Side-chain swaps in an antibody Fv against a Sphingomonadales ABM domain-containing protein

The starting design was a 223-residue antibody Fv, modelled against a largely helical patch of its target, an ABM domain-containing protein from Sphingomonadales. All structures and binding effects described here were predicted by computation, and none was measured.

Target sequence: MAKIVISAQIDLDPAQREEALKKGKVHIDAALAQPGCIAYDWSADGNDPARVNVFEEWESEEALAAHFAGQAYAGMRDHIGTFGLTNAVSRKYRVDAEGPVYNAEGVATEAFD

Starting design: VH: QVQLQESGPGLVKPSETLSLTCTVSGFSINLYDIHWVRQAPGKGLEWLGVILFTGITNYNTPFTSRLTISVDTSKNQFSLKLSSVTAADTAVYYCARNNETAFDHWGQGTLVTVSS VL: EIVLTQSPDFQSVTPKEKVTITCRASQSVGSLLHWYQQKPDQSPKLLIKHATTLESGIPSRFSGSGSGTDFTLTINSLEAEDAATYYCQQSLDYPDTFGQGTKLEIK

The two are predicted to dock like this:
Amino acid sequence: MAKIVISAQIDLDPAQREEALKKGKVHIDAALAQPGCIAYDWSADGNDPARVNVFEEWESEEALAAHFAGQAYAGMRDHIGTFGLTNAVSRKYRVDAEGPVYNAEGVATEAFD
Amino acid sequence: QVQLQESGPGLVKPSETLSLTCTVSGFSINLYDIHWVRQAPGKGLEWLGVILFTGITNYNTPFTSRLTISVDTSKNQFSLKLSSVTAADTAVYYCARNNETAFDHWGQGTLVTVSS
Amino acid sequence: EIVLTQSPDFQSVTPKEKVTITCRASQSVGSLLHWYQQKPDQSPKLLIKHATTLESGIPSRFSGSGSGTDFTLTINSLEAEDAATYYCQQSLDYPDTFGQGTKLEIK
Repeated sequence: MAKIVISAQIDLDPAQREEALKKGKVHIDAALAQPGCIAYDWSADGNDPARVNVFEEWESEEALAAHFAGQAYAGMRDHIGTFGLTNAVSRKYRVDAEGPVYNAEGVATEAFD
Repeated sequence: QVQLQESGPGLVKPSETLSLTCTVSGFSINLYDIHWVRQAPGKGLEWLGVILFTGITNYNTPFTSRLTISVDTSKNQFSLKLSSVTAADTAVYYCARNNETAFDHWGQGTLVTVSS
Repeated sequence: EIVLTQSPDFQSVTPKEKVTITCRASQSVGSLLHWYQQKPDQSPKLLIKHATTLESGIPSRFSGSGSGTDFTLTINSLEAEDAATYYCQQSLDYPDTFGQGTKLEIK
């Protein structure tokens, strides 16, 4: 039951990006209500006015599959397509280990344990 | 400009298969999901199922063994088949276009009567 | 499955009155609740999507409010052509479900 993490970058019409994110909240809230959704974050990039950065975390492949077959995904897909979508790149990662960045001493570490 | 139109036989015998067609125009069938909804005479609306533009289907639980929704993209046509019908399947059948999860356009509906 | 319960089932109303129709969901649907109008012998017509957004071409006397489990459709100054049956519909999860309908008649 490996978690799945998704990182995506979406380019919209810069003049419409703020409205797209504001009106997309209904679909974001729907995704967050789906079983196994841990995170569903859509954020305006601070440096590129066209760019939206997307982060998702799902408890399992089964949860992600239900999302892709469900209405929250379909609704956001329909929504974003109306705001001058010019690019969309996404990657998914199957998590084999996770842990805090800072150890018990408050020191940043790359080690998992 | 967006149009959906249901067609098919108005009378179907019990135990046979109800078969309907929804012909669409004014939009790209590759961009929208199509749903089927029915309404028994004098009753409310009942959702039957959907075909996503990817071809994935989802059917309402009571119909999972009897219902098939499909598409013929070359004809701009969607099909509904409901097998083993009874009088309880008598209804007006609608196809509807889904946009951001709401049904923004509906066909005119076609009455199907199940009777001997 | 998410059950939607409308209230009232039927209402006889006078033109120019304010009319409210409620829809209660058996679990939260967020804002994924839509309202349809169906006149006799016609297909349903979308009035309000996503709880509060008025569909293009719909008169401004119609409005929607609510989120989560409790939703209201309001007709602020009823007109004779508003005699119809009204349905709420949720689209959070399959299967989509409709309320049982509210029939409005004009006196």

Residues are numbered sequentially along each chain, without an antibody scheme. Heavy D33 formed a salt bridge with target R77, against which heavy F53 also rested. Heavy E100 hydrogen-bonded to target H27 and H79 and made a backbone hydrogen bond with target D78. Heavy T101 and light S91, Y94 and D96 surrounded target Q71, while light L32, H50 and L92 together covered target V26 and A30. Each trial was built on and compared with the reference, the best design up to that point.

Trial 1. Light G30L raised predicted affinity and became the reference. The glycine, in CDR-L1, had made no lasting contact, whereas leucine lay against target D29 and A30. The gain probably came from covering more of this helix with a nonpolar side chain.

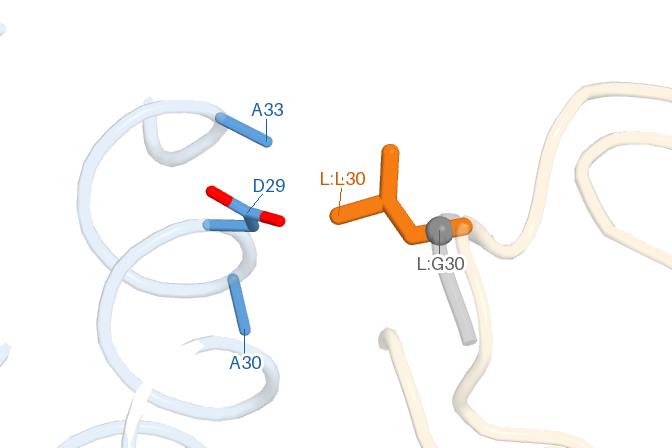
Light G30L, with the old residue in gray, the new side chain in orange and target D29, A30 and A33 in blue. Only one of the repeated predictions is pictured each time, with dashes for its possible hydrogen bonds; the description keeps to bonds found in a majority of the models.

Trial 2. Light D93N left predicted affinity about the same and was not kept. This CDR-L3 aspartate only grazed target Q71, and asparagine found no consistent partner, suggesting that the charge mattered little.

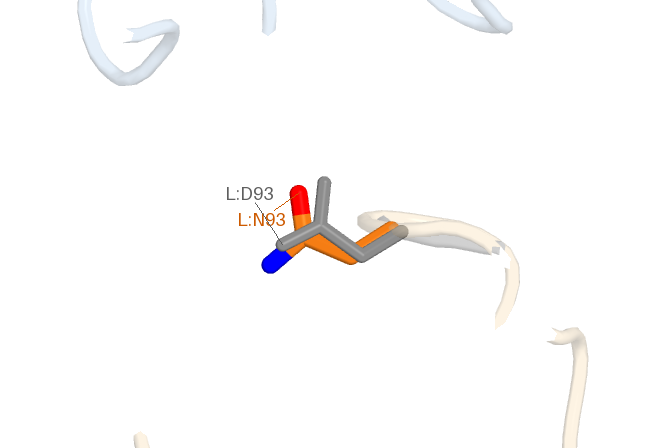
Light D93N, with no target residue near enough to be drawn.

Trial 3. Heavy N98S with light T52S gave higher predicted affinity, and both swaps entered the reference. In CDR-H3, the asparagine had brushed target Q71 and D78, and the smaller serine brushed only D78. Light position 52, in CDR-L2, had no persistent contact in either form. The contacts did not explain the gain, and neither swap was tested alone.

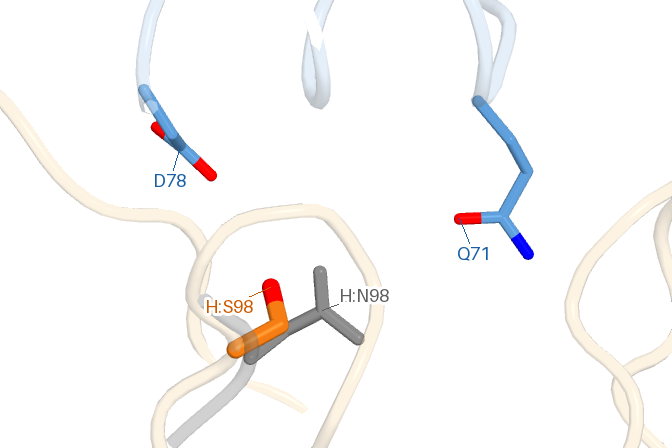
Heavy N98S beside target Q71 and D78.

Trial 4. With light H50F, predicted affinity was essentially unchanged, and the reference stood. Phenylalanine preserved this CDR-L2 position's contact with target V26 and also reached target H27. Either ring appeared adequate here.

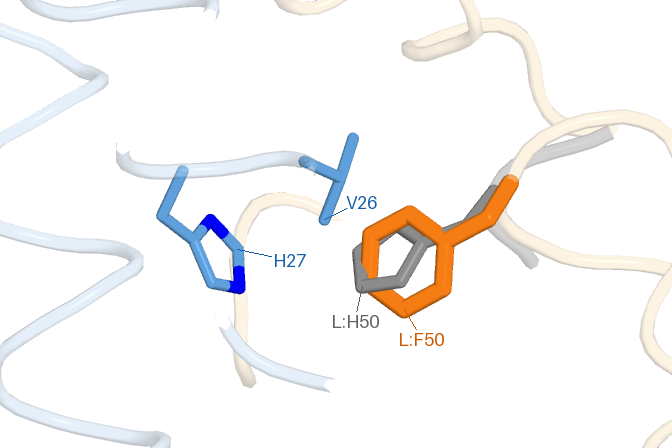
Light H50F with target V26 and H27.

Trial 5. Light L30V made little difference to predicted affinity, so leucine stayed. Valine still met target D29 but gave up target A30, which light L32 then covered. The neighbor may have helped compensate for the shorter branched side chain.

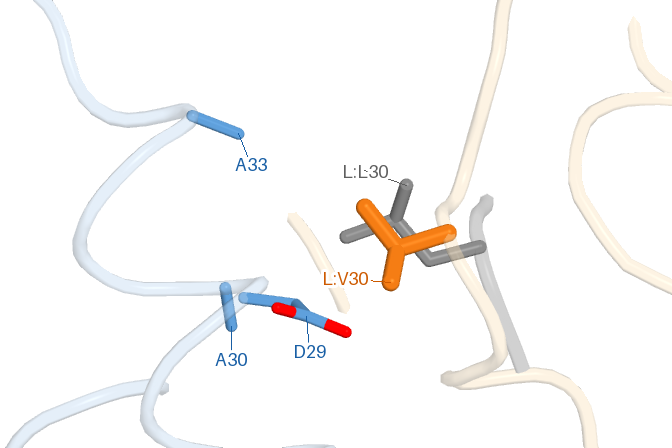
Light L30V near target D29, A30 and A33.

Trial 6. Light D96Y lowered predicted affinity and was discarded. In CDR-L3, the aspartate's hydrogen bond to target Q71 gave way to simple packing. New hydrogen bonds, from heavy N58 to the backbone of target A69 and from the light L92 backbone to target Q71, apparently did not make up for replacing a small polar partner with a bulky ring.

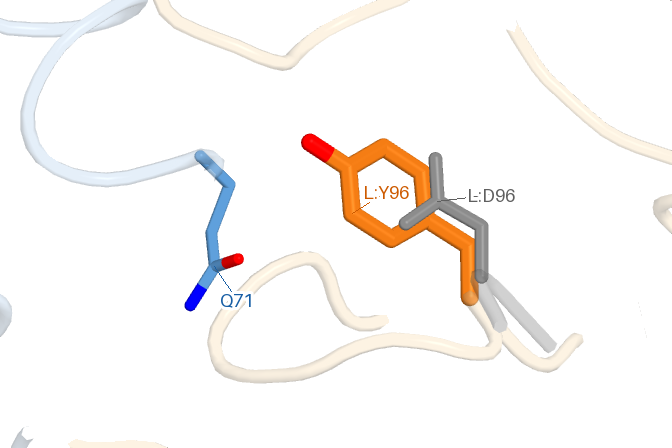
Light D96Y beside target Q71.

Trial 7. After light Y94V, predicted affinity was far lower, and tyrosine was retained. Its ring, also in CDR-L3, had lain across target G70 and Q71, whereas valine scarcely reached Q71. Glycine leaves the target backbone exposed, and a broad ring probably covered it as a short side chain could not.

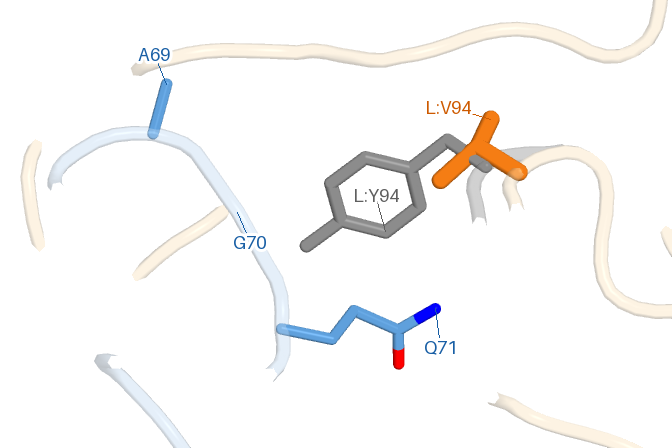
Light Y94V with target A69, G70 and Q71.

Trial 8. Light S91T produced no appreciable change in predicted affinity and was not adopted. Both residues made a backbone hydrogen bond from CDR-L3 to target Q71, which may be why the extra methyl group mattered little.

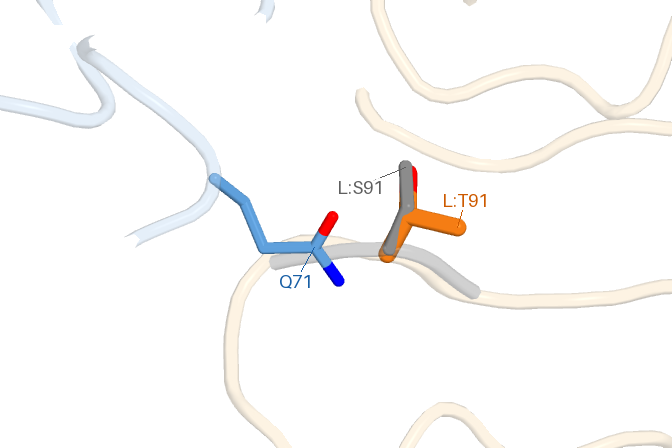
Light S91T next to target Q71.

Trial 9. Light L30A reduced predicted affinity, leaving the reference in place. Like valine, alanine contacted target D29 and left target A30 to light L32, but heavy L52 and I56 also lost contact with target A69. Taken with the glycine and valine results, this suggested that the position needed more nonpolar bulk than a methyl group.

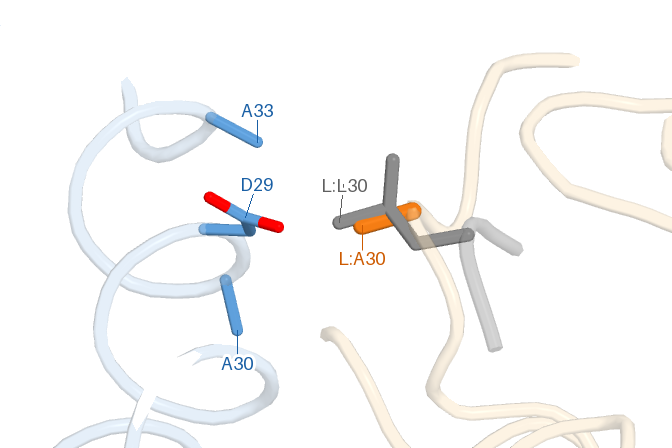
Light L30A alongside target D29, A30 and A33.

Trial 10. Heavy I56D and heavy S98G together gave lower predicted affinity, and neither was kept. Heavy position 56, in CDR-H2, still met target A69, and heavy position 98 still skimmed target D78. Heavy F53 gained contacts with target Y73 and A74, but light L30 lost target A30, and heavy D33 came close to the similarly charged target D78. Repulsion, a lost hydrophobic side chain or a more flexible loop could each have contributed.

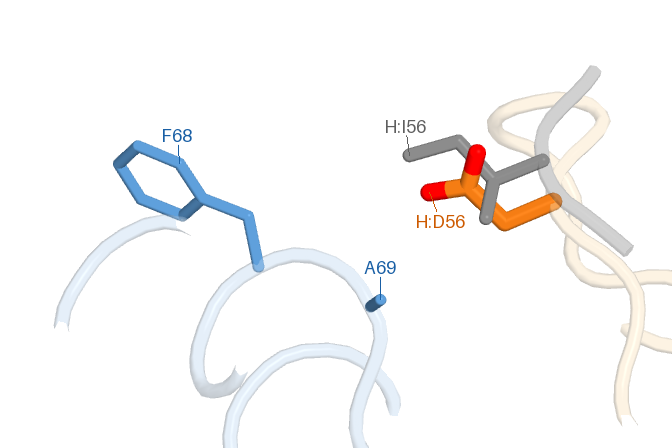
Heavy I56D with target F68 and A69.

Trial 11. Pairing heavy E100D with light L32F made predicted affinity much lower, and the pair was rejected. The shorter CDR-H3 acid kept the hydrogen bond to target H27 and the backbone bond with target D78, but lost the bond to target H79 and its packing against all three. Heavy D33 again approached target D78. In CDR-L1, phenylalanine touched target V26, H27 and A30, where the reference leucine met only V26. This trial alone could not apportion the loss.

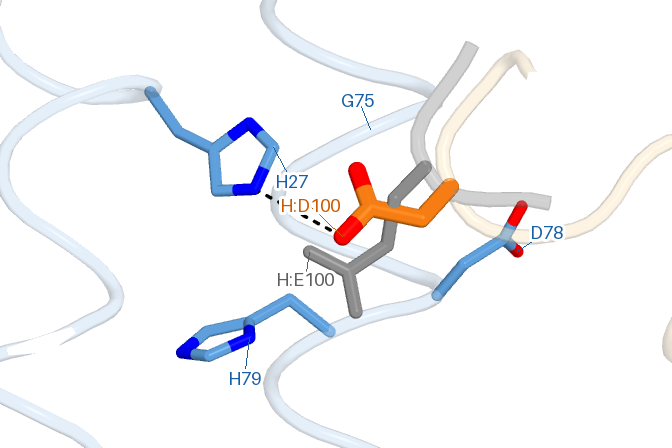
Heavy E100D among target H27, G75, D78 and H79.

Trial 12. Light L32F alone lowered predicted affinity and was set aside. The ring again added target H27 and A30 to its contact with V26, so wider contact did not mean a better fit, although the contacts revealed no cause. The milder decline than in trial 11 implied that heavy E100D had added a cost there.

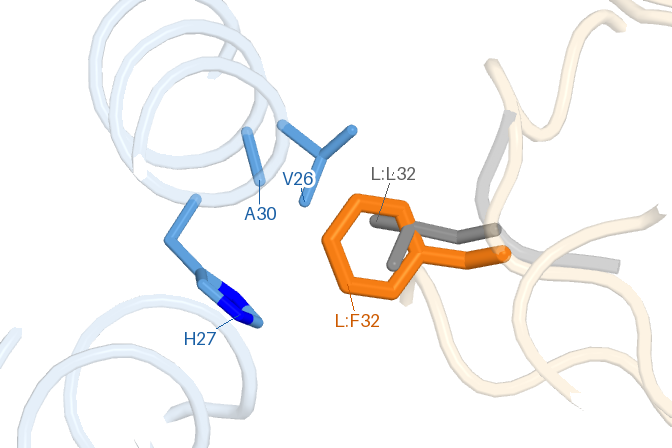
Light L32F with target V26, H27 and A30.

Trial 13. Heavy I29L with light D96E held predicted affinity roughly level, and the reference was unchanged. Neither residue at heavy position 29, in CDR-H1, steadily engaged the target. The glutamate preserved the hydrogen bond to target Q71 and added packing there. Light Y94 gained hydrogen bonds to target Q71 and the A69 backbone, and heavy F53 reached target Y73, without net benefit. Either acid seemed acceptable at light position 96.

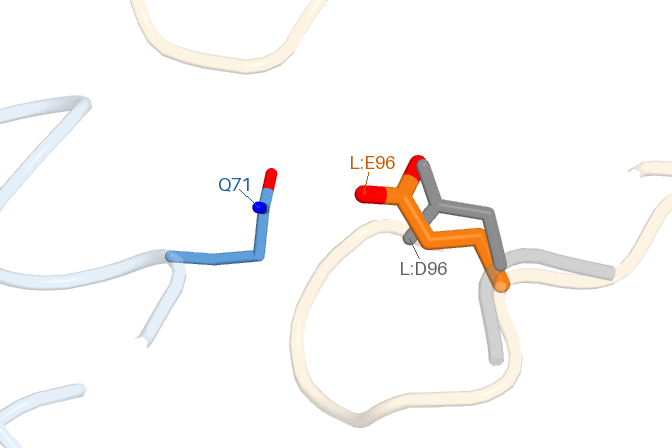
Light D96E beside target Q71.

Trial 14. With light L92Q, predicted affinity fell, and leucine remained. This CDR-L3 leucine had rested on target A30, whereas glutamine made only glancing contact with target A30, A33 and Q71. A polar amide was probably a poor match for the alanine methyl groups.

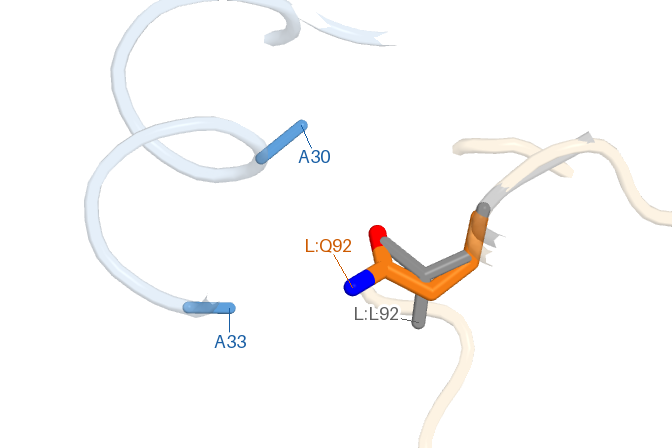
Light L92Q near target A30 and A33.

Trial 15. Heavy L31R with heavy F53I gave far higher predicted affinity and became the reference. In CDR-H1, leucine had grazed target D78, and arginine grazed both target R77 and D78. In CDR-H2, isoleucine lay against target R77 as phenylalanine had. A positive charge near the target aspartate or a better-fitting aliphatic side chain may have helped, but such small contact changes did not explain the size of the gain, and neither swap was isolated.

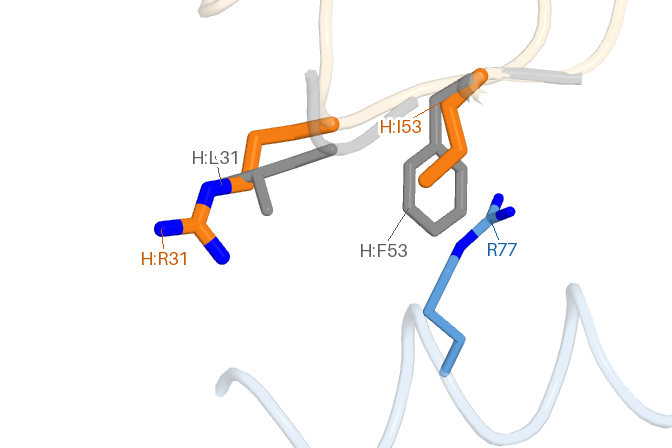
Heavy F53I and heavy L31R with target R77.

Trial 16. Heavy D33W with heavy E100N gave far lower predicted affinity and was not carried forward. These swaps removed the CDR-H1 acid paired with target R77 and the CDR-H3 acid bridging target H27 and H79. The variant could not be placed reliably on the target, so its contacts were unknown, but losing these polar anchors was a plausible cause.

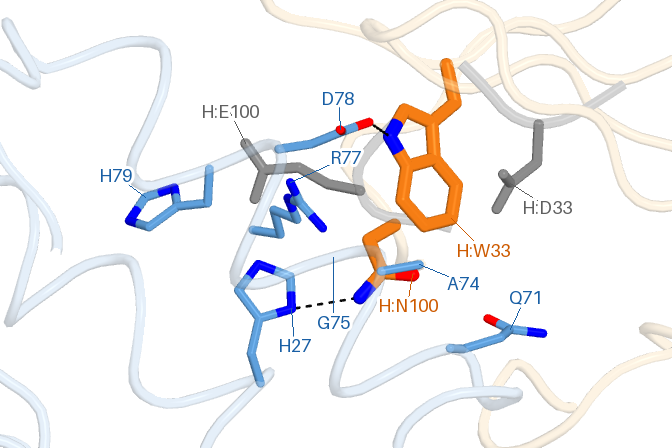
Heavy E100N and heavy D33W with target residues including H27, R77, D78 and H79.

Trial 17. When heavy E100Y was combined with light S31W, predicted affinity dropped steeply, and the reference stood. Large rings replaced both the histidine-bridging glutamate and a CDR-L1 serine that had only brushed target V26. No dependable binding geometry emerged. Loss of the glutamate's hydrogen bonds was a likely factor, although crowding by tryptophan could not be excluded.

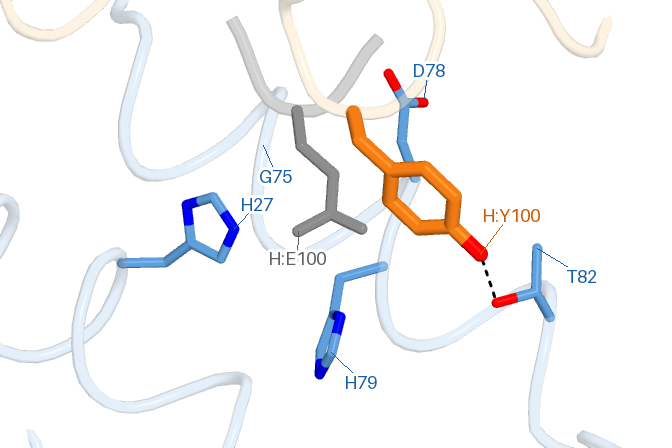
Heavy E100Y with target H27, G75, D78, H79 and T82.

The best design overall came from trial 15 and carried heavy L31R, F53I and N98S with light G30L and T52S. Its predicted affinity was far higher than that of the starting design, and its interface was modelled with confidence.

Final design: VH: QVQLQESGPGLVKPSETLSLTCTVSGFSINRYDIHWVRQAPGKGLEWLGVILITGITNYNTPFTSRLTISVDTSKNQFSLKLSSVTAADTAVYYCARSNETAFDHWGQGTLVTVSS VL: EIVLTQSPDFQSVTPKEKVTITCRASQSVLSLLHWYQQKPDQSPKLLIKHASTLESGIPSRFSGSGSGTDFTLTINSLEAEDAATYYCQQSLDYPDTFGQGTKLEIK

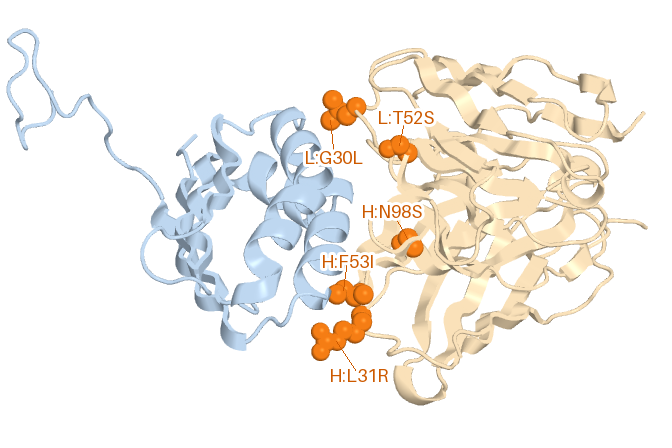
The whole final complex, with the target in pale blue, the binder in pale orange and side chains that differ from the start as orange spheres.

Against this target, the predictions favored two acidic anchors: heavy E100, long enough to reach both target H27 and H79, and heavy D33, opposite target R77. Every variant that replaced either fared far worse, although each carried two swaps. Around target G70 and Q71, they favored a broad ring at light position 94 and a hydrogen-bonding acid at light 96. Along target V26 to A30, they favored aliphatic side chains, with leucine or valine at light 30 and leucine at light 32 and 92, beside histidine or phenylalanine at light 50. Heavy R31 with heavy I53, and heavy S98 with light S52, were supported only as pairs.

The predictions argued against shortening or replacing the acidic anchors, a very small residue at light 30, loss of the ring at light 94, aromatic bulk at light 32 or 96, and a polar side chain at light 92. Extra contacts alone did not reliably raise predicted affinity, which appeared to depend more on matching each side chain's size and polarity to the surface it faced.